# Editing a minibinder against an Actinomycetes ATP-binding protein

Our target was an ATP-binding protein from Actinomycetes.

Target sequence: MGVPAGLVVLVGPPASGKTSFVQALIARGQIDASAVVSSDEIRAELYGASPAEAESDAADSRIFEERDRRIVARLSIGRSAVAESTNVTPQARARLIAIARRFNTPVTMLRFDPDVTDLLQQHAERGRPDLTATDVRAYAAIMSRAAGADQLRAEGATGVHDVPGRRQAATPAEAAAHFSFA

Starting minibinder: MERKERVKKAEKERFERRFGKENFEKAREKFEYYYKKSGSIVEAFFNLFIDLNPDSDYADDFLEFIIRFFSRYR

Backbone model:
């Protein structure tokens, strides 16, 4: 799969393999670590010492303004950016698409949509302690309801691809090998 | 207070801190309405999310708050 230079948007629930896939891309030299803009990392940078402050609309606005600023900085000089967040709502995706349109740049959506059995196993292994199995099941259903490939194309994605996972017997490195990045 | 009740109290306080006590009660009433109507916890989450219509800057985080709280508090 060829991914053109531009904005790459990862779409998937927690534990769906986004971080492992990105790390495999970096390890294989397919993208620079600096291309990855992670809302979780920005939250930790801004509020890691004061986590109670991170639980406000003002804090979220600051986190996502900073995410957008980093994406804009890369796109403005013709470099690709990878938006690493769940991006499972149309509202979150629309904001990213609007940024890419500002620079007349392609948007590629990469979907991480394991079946619920695999997602639950991956969640149990990763151990995000603040989420229960019920939370994970709800995310899987929301992914299906709000982030289907046809919907992503209708929203204006230039390309939409499913990232192979356990159902395809793919490791993160094997999944990364399916893609070439410009 | 049992462990489950301490977690529920903590999540309620977290929601109230973020969105206000009045908004917590409105969200709870709306969640219960949609859950009764559909019989589906997932449809209740999604319809509540649509009604609350969060800003695009934090829509994904807001959805996670709804999921986490109402899967536990119910």
């Amino acid at each position: 799969m060829g991914v053109p230079a531009g904005l790459v948007v990862l779409v998937g629930p927690p534990a769906s393999g986004k971080t492992s896939f990105v790390q495999a891309l970096i390890a294989r030299g397919q993208i620079d670590a600096s291309a990855v803009v992670s809302s979780d990392e920005i939250r930790a940078e801004l509020y890691g010492a004061s986590p109670a402050e991170a639980e406000s609309d003002a804090a979220d606005s600051r986190i996502f303004e900073e995410r957008d600023r980093r994406i804009v900085a890369r796109l403005s000089i013709g470099r690709s950016a990878v938006a690493e967040s769940t991006n499972v709502t149309p509202q979150a995706r629309a904001r990213l698409i609007a940024i890419a349109r500002r620079f007349n740049t392609p948007v590629t959506m990469l979907r991480f949509d394991p079946d619920v059995t695999d997602l639950l196993q991956q969640h149990a292994e990763r151990g995000r302690p603040d989420l229960t199995a019920t939370d994970v099941r709800a995310y899987a259903a929301i992914m299906s309801r709000a982030a289907g490939a046809d919907q992503l194309r209708a929203e204006g994605a230039t390309g939409v691809h499913d990232v192979p996972g356990r159902r395809q017997a793919a490791t993160p490195a094997e999944a990364a090998a399916h893609f070439s990045f410009a | 207070m049992e462990r489950k009740e301490r977690v529920k109290k903590a999540e309620k306080e977290r929601f109230e801190r973020r969105f206000g006590k009045e908004n917590f009660e409105k969200a709870r009433e709306k969640f219960e309405y949609y859950y009764k109507k559909s019989g589906s916890i997932v449809e209740a989450f999604f319809n509540l999310f649509i009604d609350l219509n969060p800003d695009s800057d934090y829509a994904d985080d807001f959805l996670e708050f709804i999921i986490r709280f109402f899967s536990r508090y119910r």

The structures and binding effects here were all model predictions, and experiments might tell a different story.

(1) Given D61N, the model expected better binding than for the starting design. The aspartate, on binder helix 4, had formed a salt bridge with target R43 but also lay against the negatively charged target D60. Asparagine gave up the bridge and hydrogen-bonded to that aspartate instead. Relieving the repulsion was probably worth more than the lost ion pair, and this candidate became the current lead.

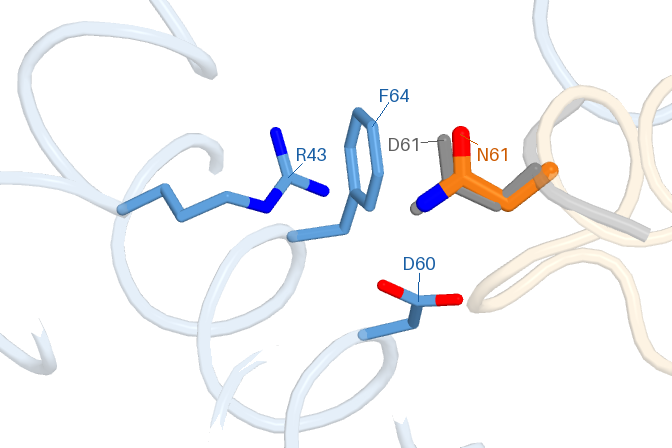
D61N with target R43, D60 and F64, showing the old side chain in gray, the new one in orange and target residues in blue. Here and below, any dashes link polar atoms that lie close in one sampled model; only those that persist from model to model count as bonds in the text.

(2) In terms of predicted binding, D60E made the binder inferior to the current lead. Binder D60, on helix 4, had hydrogen-bonded to target T86 and T89 and to the backbone of N87, V88 and T89. Glutamate kept only the bonds to T86 and N87. With the charge unchanged, the extra methylene probably put the carboxylate out of register with this target loop. The aspartate stayed.

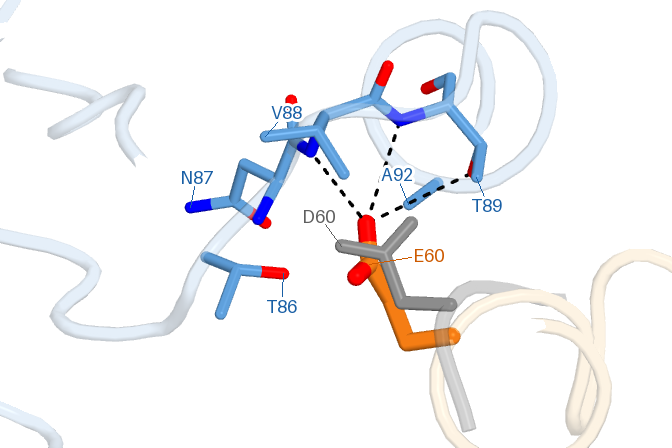
Binder edit D60E beside target T86, N87, V88, T89 and A92.

(3) Relative to the current lead, N61F was predicted to disfavor complex formation. The ring reached target S39, D60, I63 and F64, but it could not reproduce asparagine's hydrogen bond to target D60. Touching more residues apparently did not compensate for leaving that carboxylate against a nonpolar group, and binder N61 was retained.

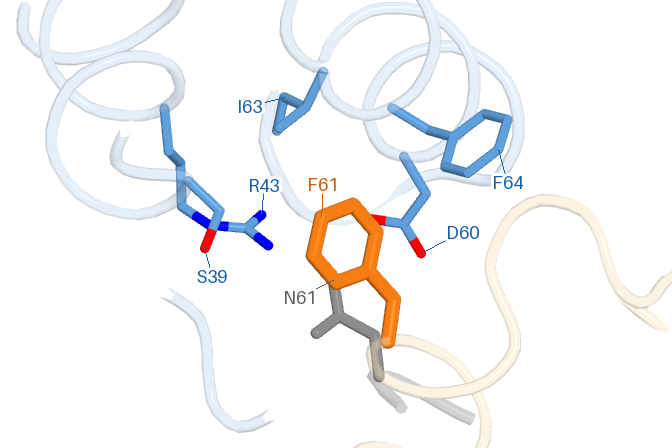
N61F among target S39, R43, D60, I63 and F64.

(4) Given V42N/D57Y/N61H/E64Y, the model expected diminished binding. It could not place this candidate reliably, so only the old contacts offered clues. Among them, binder V42 had rested on target A141, binder N61 had bonded to target D60, and binder E64 had paired with target R128. No single edit could be blamed, and the set was dropped.

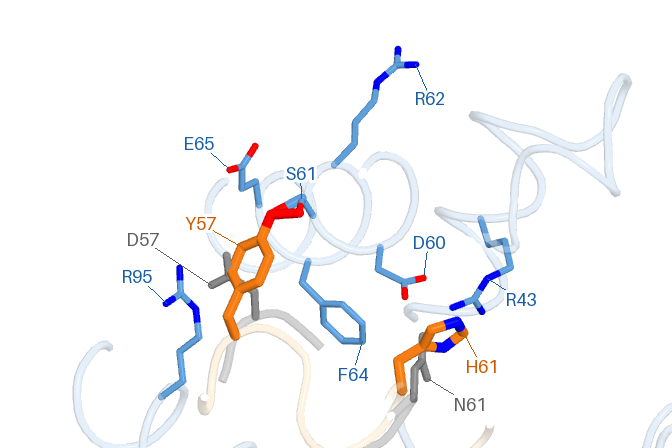
Binder edits D57Y/N61H with target R43, D60, S61, R62, F64, E65 and R95.

(5) For binding the target, R3E/F31Y/F49L/D57Y made a candidate predicted to be far superior to the current lead. Binder D57, in the loop before helix 4, had formed a salt bridge with target R95 while sitting near the like-charged target E65. Tyrosine removed that charge, lay against target S61, F64, E65 and R95, and hydrogen-bonded to R95. On helix 3, binder L49 kept the contacts with target T89 and Q91 and added a backbone hydrogen bond to Q91. Binder positions 3 and 31 made no lasting contact with the target. The two interface edits were thus the likelier contributors, although neither was isolated. All four were carried forward.

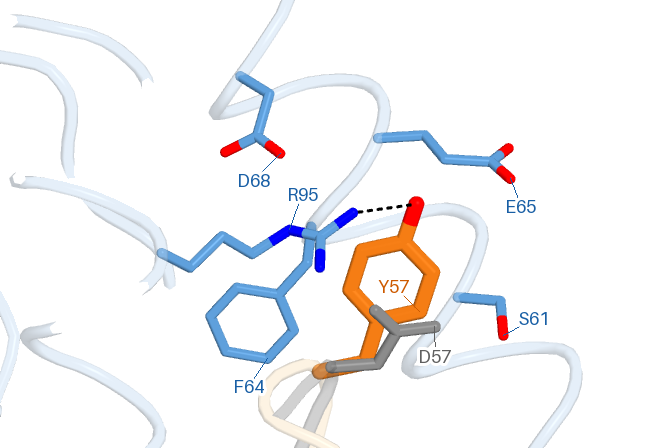
Binder edit D57Y with target S61, F64, E65, D68 and R95.

(6) Relative to the current lead, F46H seemed in the model to favor complex formation. Phenylalanine, on binder helix 3, had leaned on target R145 and A146. Histidine let go of A146 but stayed against R145 and added a hydrogen bond to it. A ring able to accept a hydrogen bond plausibly suited arginine better than a purely hydrocarbon one. The edit joined the current lead.

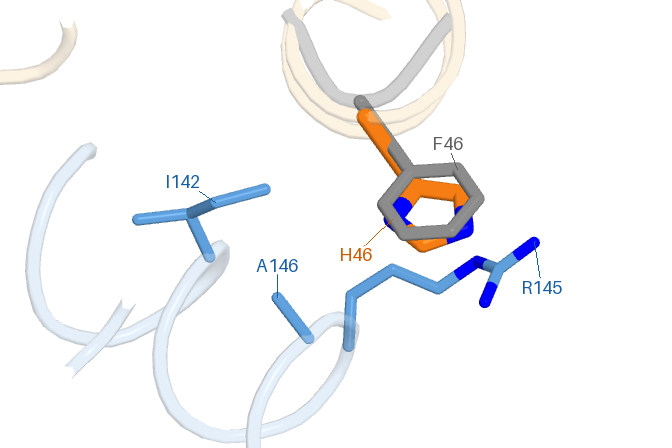
F46H next to target I142, R145 and A146.

(7) Given H46E/S56Y/A59H/I67M, the model expected greatly diminished binding, and it found no dependable arrangement for the complex. The edits replaced the histidine bonded to target R145, enlarged two small side chains beside target R95, T89 and Q91, and altered the residue seated on target D135, A138 and Y139. Crowding was one possible cause, but the effects could not be separated. None was kept.

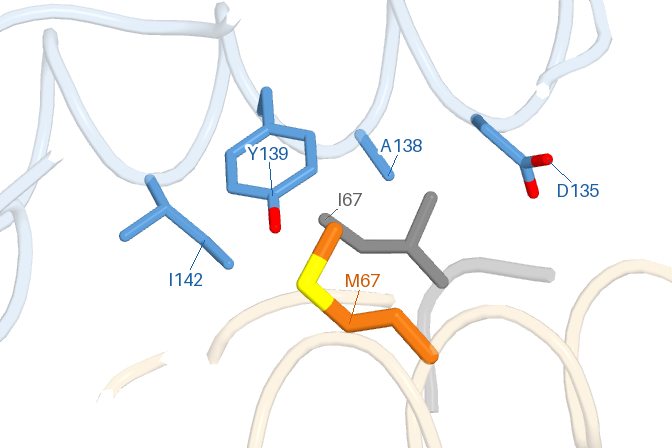
I67M with target D135, A138, Y139 and I142.

(8) In terms of predicted binding, R18H left the binder about on par with the current lead. Arginine, on binder helix 1, had made salt bridges with target D57 and D60. Histidine hydrogen-bonded to target D60, kept the bond to the backbone of target S56, and gained a backbone-to-backbone bond with target D57. These bonds may have offset the lost charge pairs. Binder R18 stayed.

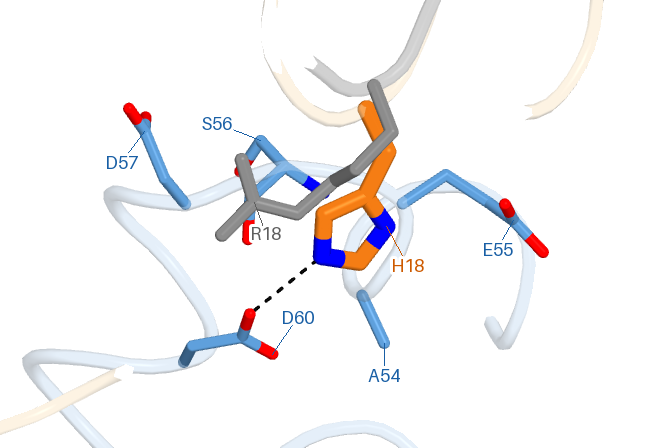
R18H alongside target A54, E55, S56, D57 and D60.

(9) Relative to the current lead, P54R/Y57R/Y58K/R72I was computed to disfavor complex formation strongly, and no trustworthy binding geometry emerged. Three positive charges entered a binder loop that had touched target Q91, F64 and R95, among others. On helix 4, the binder also lost the arginine paired with target D135. Either change could have hurt, and the candidate was set aside.

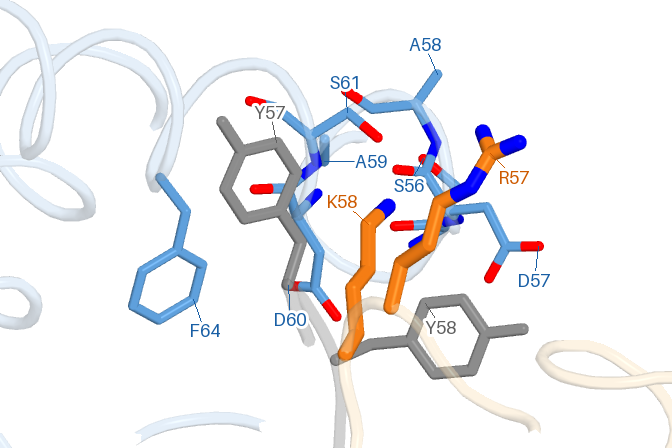
Y57R/Y58K laid onto the earlier design's pose, with target S56, D57, A58, A59, D60, S61 and F64.

(10) Given V42K/D60W/E64N/R68H, the model expected much weaker binding and could not settle on a placement. Binder D60, E64 and R68 had tied helix 4 to the target's T86–T89 loop, R128 and D130, respectively, and all three were replaced. Lysine also put a positive charge where binder V42 had touched target R145. Several losses probably added up, and the current lead stood.

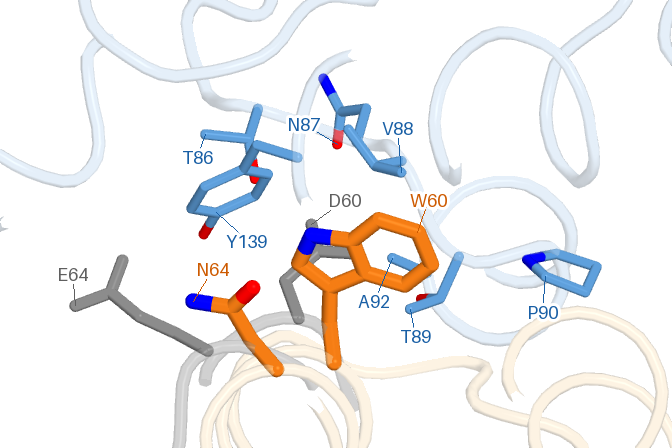
Binder edits D60W/E64N overlaid on the earlier design's pose, with target T86, N87, V88, T89, P90, A92 and Y139.

(11) As a partner for the target, the S56Q/L63M/E64F/S71N candidate was predicted to be far inferior to the current lead. Its bound position was uncertain. Binder E64 had formed a salt bridge with target R128 and a hydrogen bond with Y139, neither of which a phenylalanine side chain could supply, while binder L63 had nestled against target V88, T89 and I142. Both edits were reasonable suspects, though untested alone. All four were discarded.

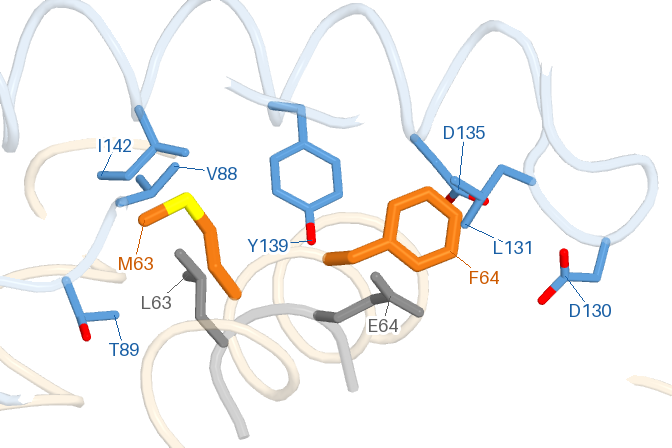
L63M/E64F placed on the earlier design's pose, with target V88, T89, D130, L131, D135, Y139 and I142.

(12) Relative to the current lead, D60E, now tried in a changed background, was predicted to disfavor complex formation heavily. This time the model gave no reliable complex at all. Binder D60 had still been making its hydrogen bonds to the target's T86–T89 loop, so the repeated loss strengthened the inference that this site needed aspartate's shorter reach. The edit was again left out.

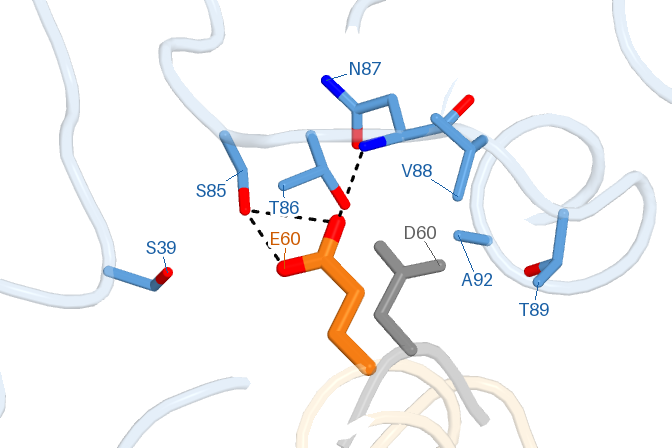
Binder edit D60E with target S39, S85, T86, N87, V88, T89 and A92.

(13) Given I67K, the model expected sharply diminished binding, with no well-defined docking. Isoleucine, on binder helix 4, had sat against target D135, A138 and Y139. Lysine might have looked like a partner for that aspartate, but the patch apparently needed a compact hydrophobic side chain more than a long, charged one. Binder I67 remained.

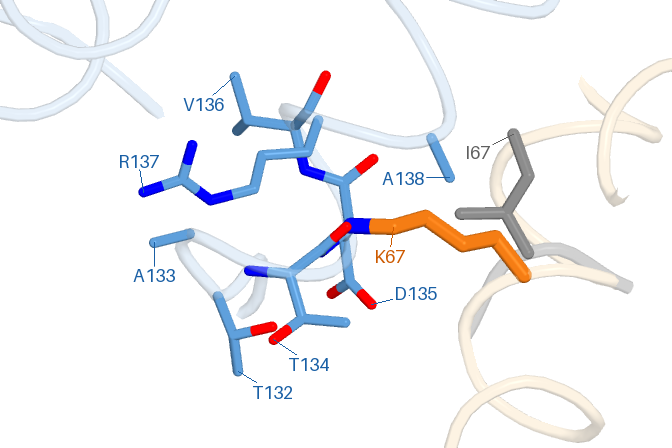
I67K laid onto the earlier design's pose, with target residues T132 through A138.

(14) In terms of modelled binding, Y57N put the binder roughly level with the current lead. Tyrosine had touched target S61, F64, E65, D68 and R95, hydrogen-bonding to the last two, whereas asparagine touched and bonded only to S61. Losing so much contact at no clear cost suggested that any benefit of the earlier D57Y came more from removing a negative charge than from adding a ring. Tyrosine was kept.

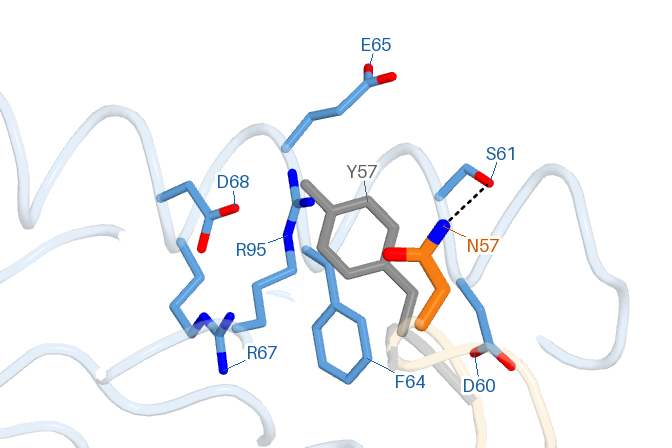
Y57N amid target D60, S61, F64, E65, R67, D68 and R95.

(15) Relative to the current lead, Y58M/A59L/L63M/I67R was predicted to work strongly against complex formation, and the binder could not be positioned with confidence. Binder A59, L63 and I67 had formed a nonpolar stripe along helix 4, facing target residues including T89, I142 and Y139. A positive charge at position 67 echoed I67K, although the other edits might also have contributed. Nothing was carried forward.

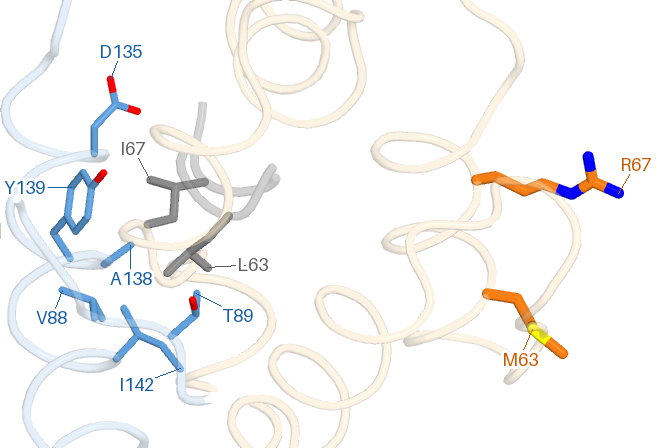
L63M/I67R overlaid on the earlier design's pose, with target V88, T89, D135, A138, Y139 and I142.

(16) Given S71H, the model expected diminished binding. Serine, near the end of binder helix 4, had only grazed target T134, D135 and A138, and histidine merely brushed A138, so the local contacts did not explain the result. The binder shifted, however, and its R18 lost contacts with target E55 and S56. The larger side chain may have disturbed the overall fit, and serine stayed.

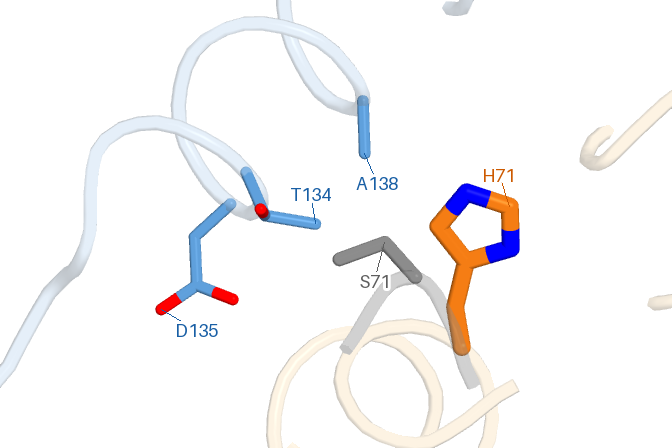
S71H near target T134, D135 and A138.

(17) For binding the target, Y57E made a candidate computed to be inferior to the current lead. Glutamate touched target F64 and formed a salt bridge with R95, but it gave up the contacts with target S61, E65 and D68. Since neutral asparagine had shed contacts without a clear penalty, the likelier problem was bringing negative charge back near the target's acidic helix. The edit was not adopted.

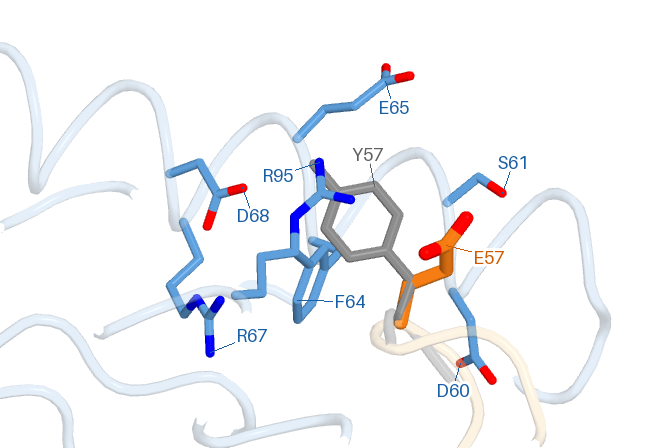
Y57E with target D60, S61, F64, E65, R67, D68 and R95.

(18) Relative to the current lead, E43G seemed in the model to disfavor complex formation severely. Glutamate, on binder helix 3, had lain against target R145 and formed a salt bridge with it. Glycine hardly reached that arginine, and the hydrogen bond from binder H46 to it disappeared too. The glutamate may have held R145 in place for the histidine, and glycine may also have loosened the helix. Binder E43 was retained.

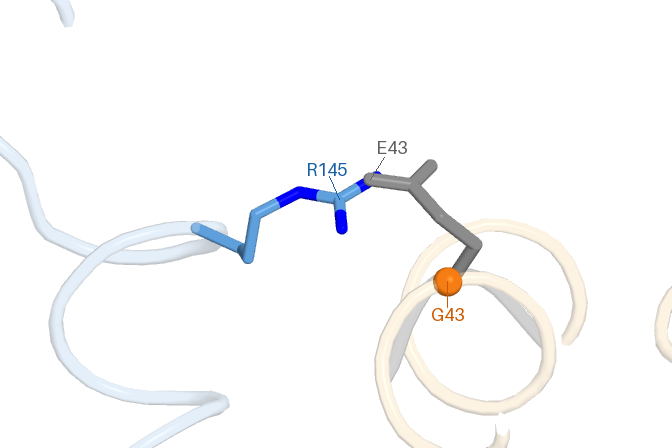
E43G beside target R145.

The best design overall was candidate 6, which carried R3E/F31Y/F46H/F49L/D57Y/D61N. It was predicted to bind far better than the starting design, with a confidently modelled interface.

Final sequence: MEEKERVKKAEKERFERRFGKENFEKAREKYEYYYKKSGSIVEAFHNLLIDLNPDSYYADNFLEFIIRFFSRYR

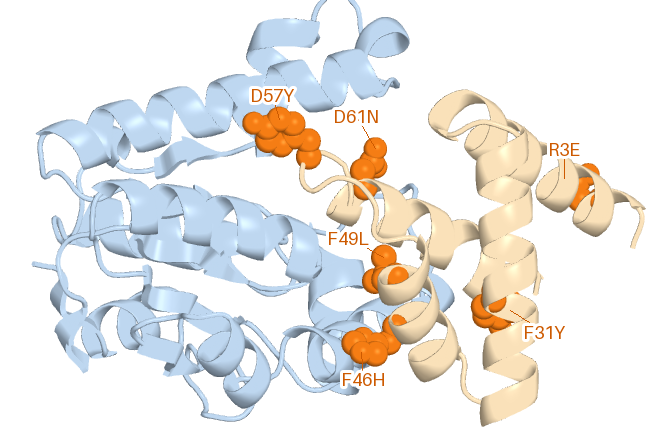
The whole final complex, with the target in pale blue, the binder in pale orange and side chains that differ from the start as orange spheres.

So what did this target want from a binder? On helix 4, the predictions favored aspartate at 60 to fit the target's T86–T89 loop, neutral, polar asparagine at 61 opposite target D60, hydrophobic isoleucine at 67 against target A138 and Y139, and small serine at 71. Binder A59 and L63 supplied further packing, and E64, R68 and R72 supplied salt bridges, though these five were only ever edited in groups.

On helix 3, the predictions favored glutamate at 43 and histidine at 46, together engaging target R145. Leucine at 49 belonged to the best design, but its own contribution was unresolved. Binder loop position 57 did best uncharged, with tyrosine and asparagine about equal, and position 18 accepted either arginine or histidine opposite the target's aspartates.

The predictions argued against lengthening binder D60, placing an acid at 57 or 61, using phenylalanine at 61, putting a positive charge at 67, adding bulk at 71, or removing the side chain at 43. Throughout, suitable charge and hydrogen-bond geometry seemed to matter more than simply touching more of the target.